Substitutions in a minibinder against HypA

A loop phenylalanine is the only aromatic residue in the site studied here on HypA, a hydrogenase maturation factor from the PVC group of bacteria. Around it lie aliphatic side chains, strands and a few charged residues.

Target sequence: MHEVSICQSVIESLYRELSCRNIPPQRVTRVVLAVGALRQVVPDFMQEAFRMLTRDTELDHCELELKIVPVSLECSHCRRTFPCERPTFQCPGCGSEEIMIRGGDGIALESISVETGHPGEEDGRCDA

Starting binder sequence: QFTIHYNQGGKSLFQEPMTIEELKEAAKMNEEIGKKYGDEEKLFRAKLLKKLAKQYEKEAAQQ

The predicted pose of the binder on its target:
């Protein structure tokens, strides 16, 4: 199931970032993933995969939030970007039909939320 | 509580686009459903998916 593989990669990246910032994983309360509108993920499967991988770990109480990212188009002639709102491949600014798709198919980690305390700080200050 | 934000298109901890194979499979599914039920939105989505697959193929061939 590729939802499990995606969640595994997200969690690995999260742990790396938390270690870099000296943030205990237990303080992470929310992770927001931006999911492209073209991506064929089943939101319930993604949530279930995340819970399965985080249950009984330091991230047990971390919630996953999914945010849908609309398809983004770019005109190759005038370089303007615009959302895909109509069933047409025509630039609203210059009329060109030379359109590139620039977003809407990916999954990206958008943000992490951390409980207030001593962010990036060593608790207990036992070494110094 | 505080939140760390990661920029799209800039530095991101994790970013995973669809593969060419995934795009083609999704396009086929949307086209089949769109034709069967006369669903113009799914037919257009299939066009988007096919176009993006071709963009990625062109990029891969130029490397």
């Amino acid at each position: 199931m590729h939802e499990v593989s995606i969640c595994q990669s997200v969690i690995e990246s999260l742990y790396r970032e938390l270690s870099c910032r000296n943030i205990p994983p237990q303080r992470v309360t929310r992770v927001v993933l931006a999911v492209g509108a073209l991506r064929q993920v089943v939101p319930d499967f993604m949530q279930e995969a995340f819970r399965m991988l985080t249950r009984d770990t330091e991230l047990d109480h971390c919630e996953l939030e999914l945010k849908i990212v609309p398809v983004s188009l770019e005109c190759s002639h005038c370089r303007r970007t615009f959302p895909c709102e109509r069933p047409t491949f025509q630039c609203p600014g210059c009329g060109s039909e030379e359109i590139m798709i620039r977003g809407g198919d990916g999954i990206a980690l958008e943000s992490i939320s951390v409980e207030t305390g001593h962010p990036g700080e060593e608790d207990g200050r036992c070494d110094a | 509580q505080f939140t760390i934000h990661y920029n799209q298109g800039g530095k991101s901890l994790f970013q995973e686009p669809m593969t060419i194979e995934e795009l083609k499979e999704a396009a086929k599914m949307n086209e089949e459903i769109g034709k069967k039920y006369g669903d113009e939105e799914k037919l257009f989505r299939a066009k988007l998916l096919k176009k993006l697959a071709k963009q990625y193929e062109k990029e891969a061939a130029q490397q």

The 63-residue binder has two strands followed by two helices. Its first strand pairs with target E110 to V114, and its second with target I107 to L109. Its second helix lies across target L38, F89 and I101.

Structures and binding changes alike are computed, not measured, and reflect how a model rates each variant's interface. All substitutions are in the binder, and each design is compared with the parent, the best design up to that point.

Design 1. F44->A, K51->I and Y56->R together are predicted to impair binding. Binder F44 covers target C84, P87, T88 and F89, whereas alanine reaches only P87. I51 keeps target I101 but loses F89 and a hydrogen bond to the I99 backbone. R56 turns a hydrogen bond with target D105 into a salt bridge, which apparently does not offset the lost packing. The parent is retained.

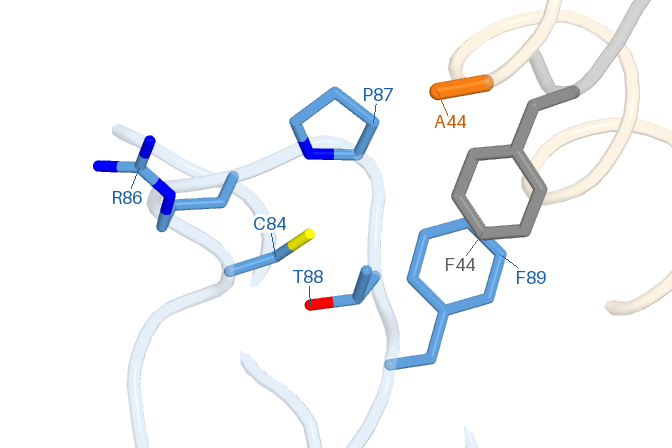
F44->A beside target C84, P87, T88 and F89, with the old side chain gray, the new one orange and target residues blue. Each close-up shows one of several predicted models, with close polar atoms joined by dashes; the text goes by what most predictions agree on, which may be fewer bonds.

Design 2. Q8->I with P17->K leaves predicted binding about the same. I8 packs against target E17 and I112 and pairs with the E110 backbone, while K17 preserves the backbone hydrogen bond to target R39. Binder F2 and T3, however, lose their bonds to target V114 and S113. Gains and losses along the first strand may cancel, and neither substitution is kept.

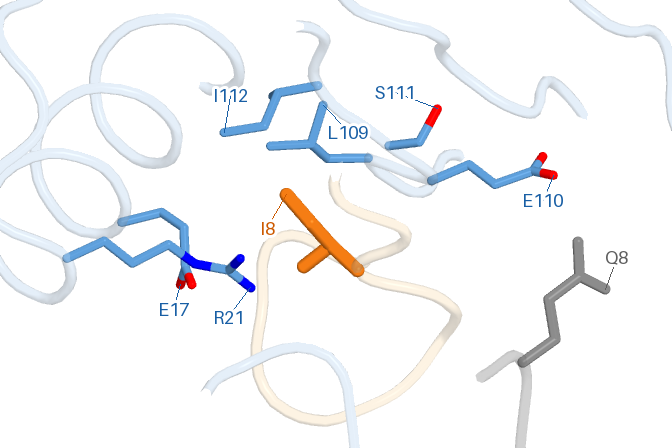
Q8->I near target E17, E110 and I112, with the old binder overlaid on the new pose.

Design 3. The combination of Q1->N, S12->N and Q15->Y is computed to be favorable. N1 gives up a hydrogen bond to target T29, but packs against E115 and adds a bond to the T116 backbone. N12 makes no lasting contact. Y15 rests on target G106 and A108, where glutamine made little contact, and a flat ring plausibly suits such small residues. The individual contributions are unresolved, and this design becomes the parent.

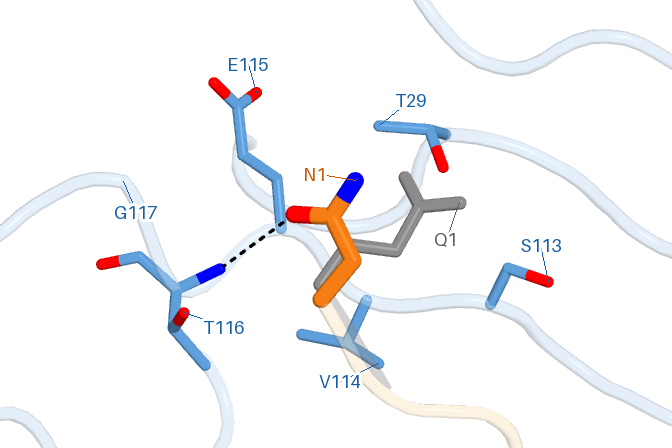
Q1->N beside target T29, E115 and T116.

Design 4. F2->Y, I4->L and E16->L produce no clear change in predicted binding. All three positions keep their backbone pairing, with target V114, I112 and I107 respectively. L4 loses packing on target I112, while L16 gains some on R39. Main-chain hydrogen bonds depend little on side-chain identity, which may explain the tolerance. The parent stays.

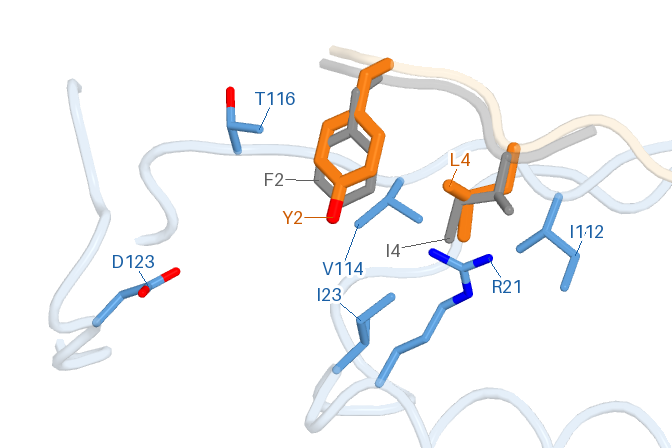
F2->Y and I4->L near target R21, I112, V114 and T116.

Design 5. F14->V with M18->L is computed to be unfavorable. The smaller V14 loses target S9 and S13, and its backbone partner moves from L109 to I107, leaving binder N12 to pair with L109. L18 loses its backbone pairing with target D105. The second strand appears to slip out of register, a likely source of the penalty, and the pair is dropped.

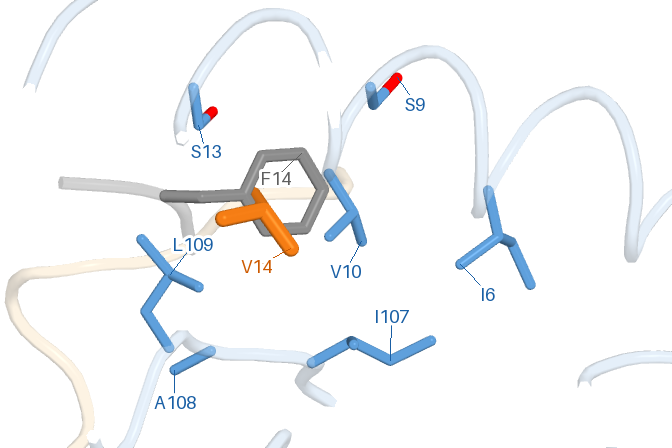
F14->V among target S9, V10, S13, I107 and L109.

Design 6. E16->F, K47->F and L52->Y are predicted to impair binding. F16 adds packing on target S9, F47 touches F89 as the lysine does, and Y52 extends to L38. Meanwhile, binder I4, L13 and F14 lose contact with target I112, S13 and I107, respectively. The added bulk may disturb the strands, though the contacts identify no single cause. None is carried forward.

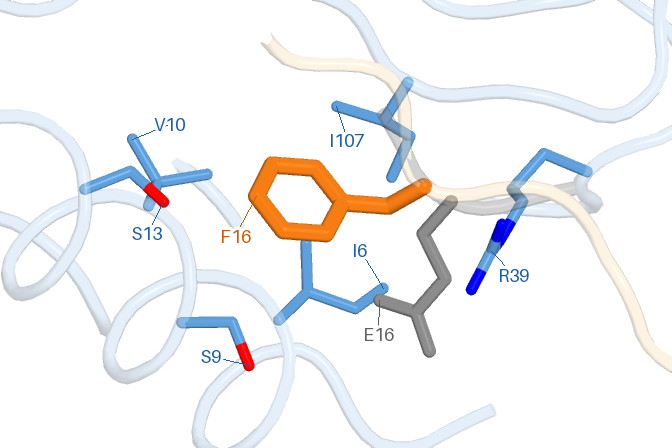
E16->F near target S9, R39 and I107.

Design 7. With F14->Y, K47->F and L52->I, predicted binding is essentially unchanged. Y14 still packs against target S9, V10 and I107 and pairs with L109, suggesting that an aromatic ring preserves the register. F47 and I52 keep their predecessors' partners. The neutral result hints that K47->F is not the main liability in design 6. The parent is unchanged.

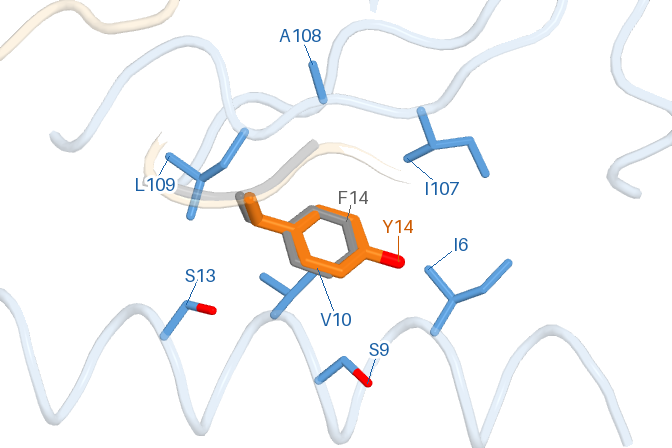
F14->Y among target S9, V10, I107 and L109.

Design 8. P17->R together with R45->M is predicted to improve binding. R17 makes only glancing contact and loses the backbone hydrogen bond to target R39. M45 replaces arginine's hydrogen bonds to the backbone of target A37, L38 and R39 with packing on L38 and Q40, and binder N30 gains a hydrogen bond to Q40. An uncharged, flexible chain may sit better beside target L38 and the positive R39, although neither substitution is tested alone. This design is the new parent.

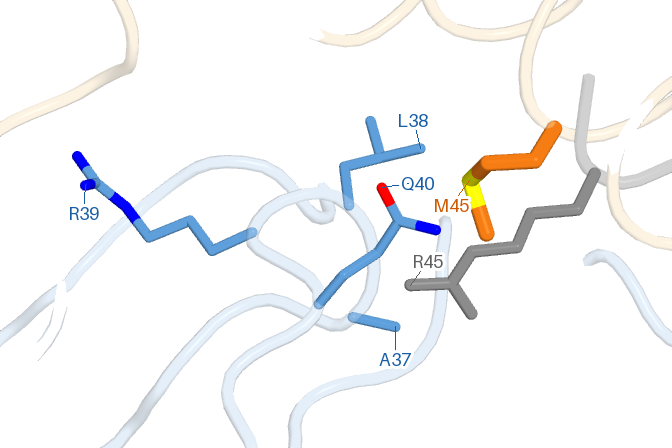
R45->M against target A37, L38, R39 and Q40.

Design 9. The pair L48->T and L49->R is computed to be unfavorable. Binder L48 spans target L38, V71, C84, F89 and I101, and the shorter, polar threonine loses C84 and I101. R49 bonds to the target L38 backbone and packs against Q40, but binder N30 and M45 lose their contacts with Q40. Poorer filling of the hydrophobic patch is a plausible cause. Both leucines are retained.

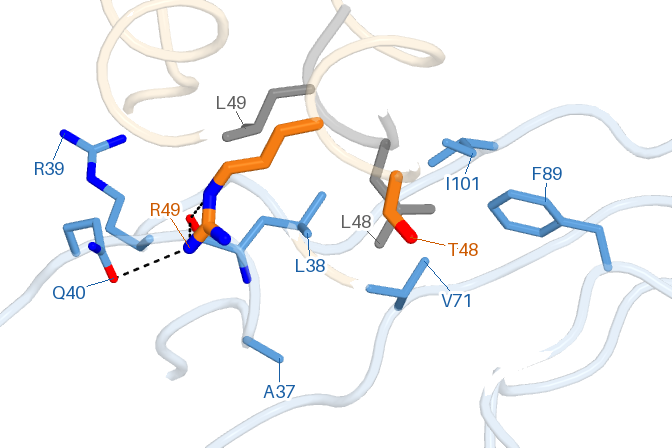
L48->T and L49->R near target L38, Q40, V71, F89 and I101.

Design 10. F2->I, F14->Y and K42->Q are computed to be roughly neutral. I2 loses side-chain packing on target V114 but keeps the backbone pairing. Y14 again holds its register with target L109, and Q42, like the lysine, contributes little contact. These positions seem to tolerate the exchanges without profiting from them, so the parent stands.

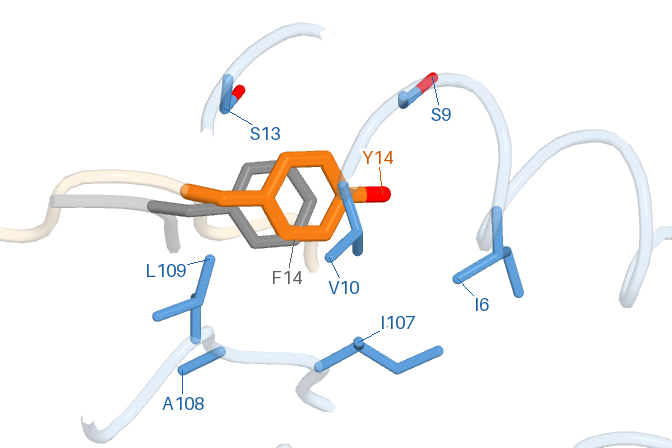
F14->Y beside target S9, V10, I107 and L109.

Design 11. L48->Y with L52->I is predicted to impair binding severely. Of the leucine's partners, Y48 keeps only target F89. I52 trades target D105 for L38, and binder M18 also loses contacts with D105. Because L52->I is part of neutral design 7, tyrosine is the likelier cause, probably being too large for the space that leucine fills. The design is set aside.

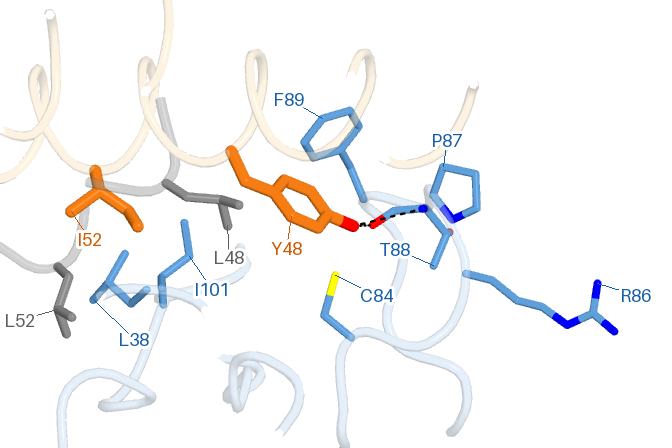
L48->Y and L52->I near target L38, C84, F89 and I101.

Design 12. The set F2->M, F44->D and Q55->F is computed to be strongly unfavorable. M2 keeps its pairing with target V114. D44, like the earlier alanine, touches only target P87, and it brings a charge to a largely nonpolar loop. F55 packs against target I99 and M100 but cannot form glutamine's hydrogen bond to the I101 backbone. Weakened contacts at both ends of the second helix probably explain the drop, and the parent remains.

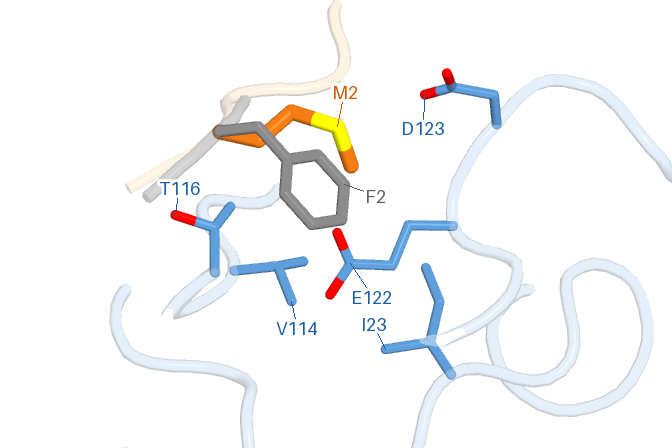
F2->M near target V114, T116 and E122.

Design 13. L13->N, Y15->M and L52->I are predicted to impair binding. N13 abandons the leucine's packing on target E17 and L109, M15 moves from G106 to A108, and I52 loses D105. Binder F14, though unchanged, loses target S9, V10 and I107, which suggests that its neighbors help to seat it. The substitutions are not kept.

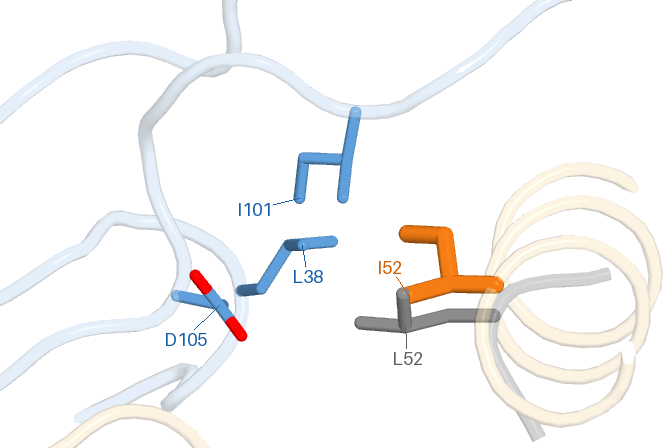
L52->I near target L38, I101 and D105.

Design 14. R17->Y, N30->W and K51->E are computed to be unfavorable in combination. Y17 remains peripheral, and W30 replaces a hydrogen bond to target Q40 with packing. E51 keeps target I101 but loses F89 and I99, much as isoleucine does in design 1. Lysine may fit because its long chain lies along nonpolar residues while its amine reaches a backbone carbonyl. The parent is kept.

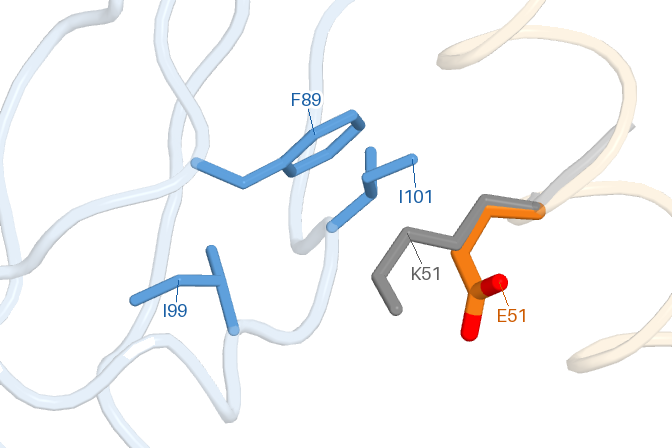
K51->E near target F89, I99 and I101.

Design 15. N1->V, R17->D and M18->W bring a large predicted impairment of binding. V1 loses target V114, and D17 only grazes R39. W18 hydrogen-bonds to the target D105 backbone, but loses methionine's main-chain pairing with it and its packing on L38 and D105. The rigid ring may unseat the end of the second strand, and aspartate may be unwelcome near the acidic D105. All three are discarded.

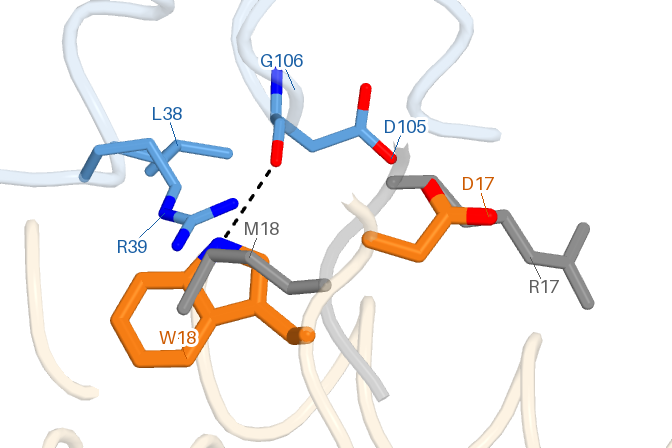
M18->W and R17->D beside target L38, R39, D105 and G106.

Design 16. T3->M, M18->W and K47->S are predicted to impair binding. M3 exchanges a hydrogen bond to target S113 for broader packing, and the pairing of binder F2 shifts from target V114 to T116. S47 still touches target F89. W18 keeps target L38 this time but again loses the pairing with D105, so both strands may contribute to the penalty. The parent is retained.

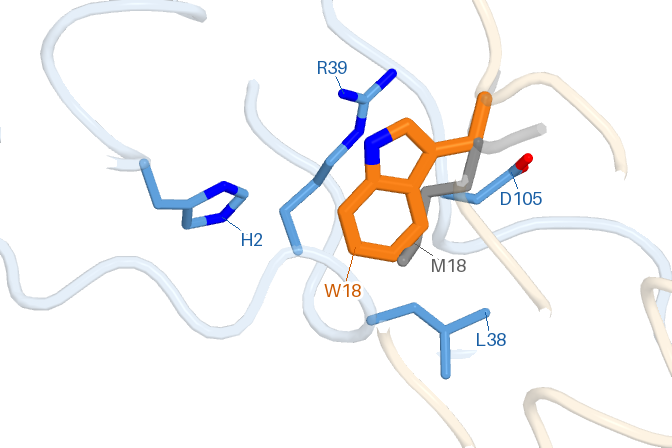
M18->W beside target L38, R39 and D105.

Design 17. F44->L, K47->F and L52->F are computed to be unfavorable. L44 moves to target E85, R86 and P87, while F47 takes over the surface that F44 covers in the parent. F52 spreads onto target L38, V71 and G103, and binder L48 loses F89 and I101. The new rings appear to crowd out a well-fitted leucine, and the design is not adopted.

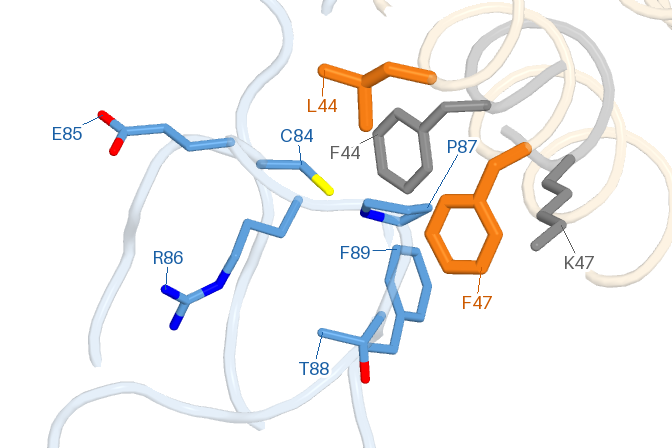
F44->L and K47->F along target C84 to F89.

The best design overall is design 8, which carries Q1->N, S12->N, Q15->Y, P17->R and R45->M. Its interface is modelled with confidence, and it is predicted to bind far better than the starting design.

Final binder sequence: NFTIHYNQGGKNLFYERMTIEELKEAAKMNEEIGKKYGDEEKLFMAKLLKKLAKQYEKEAAQQ

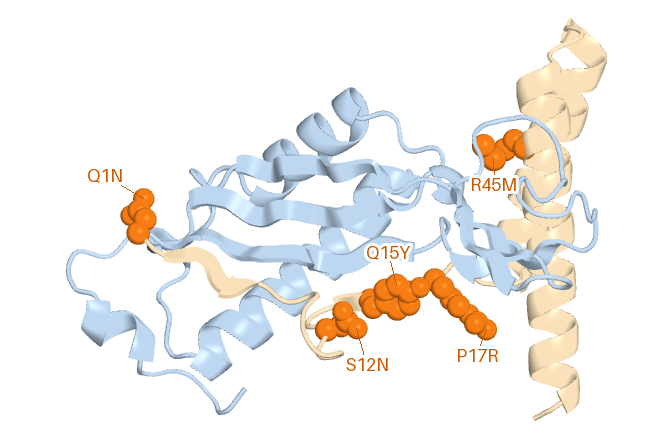
The final complex, with the target pale blue, the binder pale orange and side chains that differ from the start as orange spheres.

The predictions favor a binder that combines strand pairing with closely fitted hydrophobic packing, although the grouped substitutions make each single-position preference an inference. Binder positions 2, 4, 6, 14, 16 and 18 pair with the target backbone between D105 and V114. Positions 2, 4 and 16 tolerate the modest exchanges of designs 4 and 10. Position 14 favors phenylalanine or tyrosine against target S9 and V10, flanked by L13 and Y15, and position 18 favors methionine at target D105.

On the second helix, the predictions favor F44 over the target F89 loop, M45 beside target L38, and L48 in the patch between target L38, F89 and I101. Position 52 suits an aliphatic side chain, while K51 and Q55 combine packing with hydrogen bonds to the target backbone. They argue against a smaller or charged residue at 44, threonine or tyrosine at 48, aromatics at 52, tryptophan at 18, and changes that shift the strand register.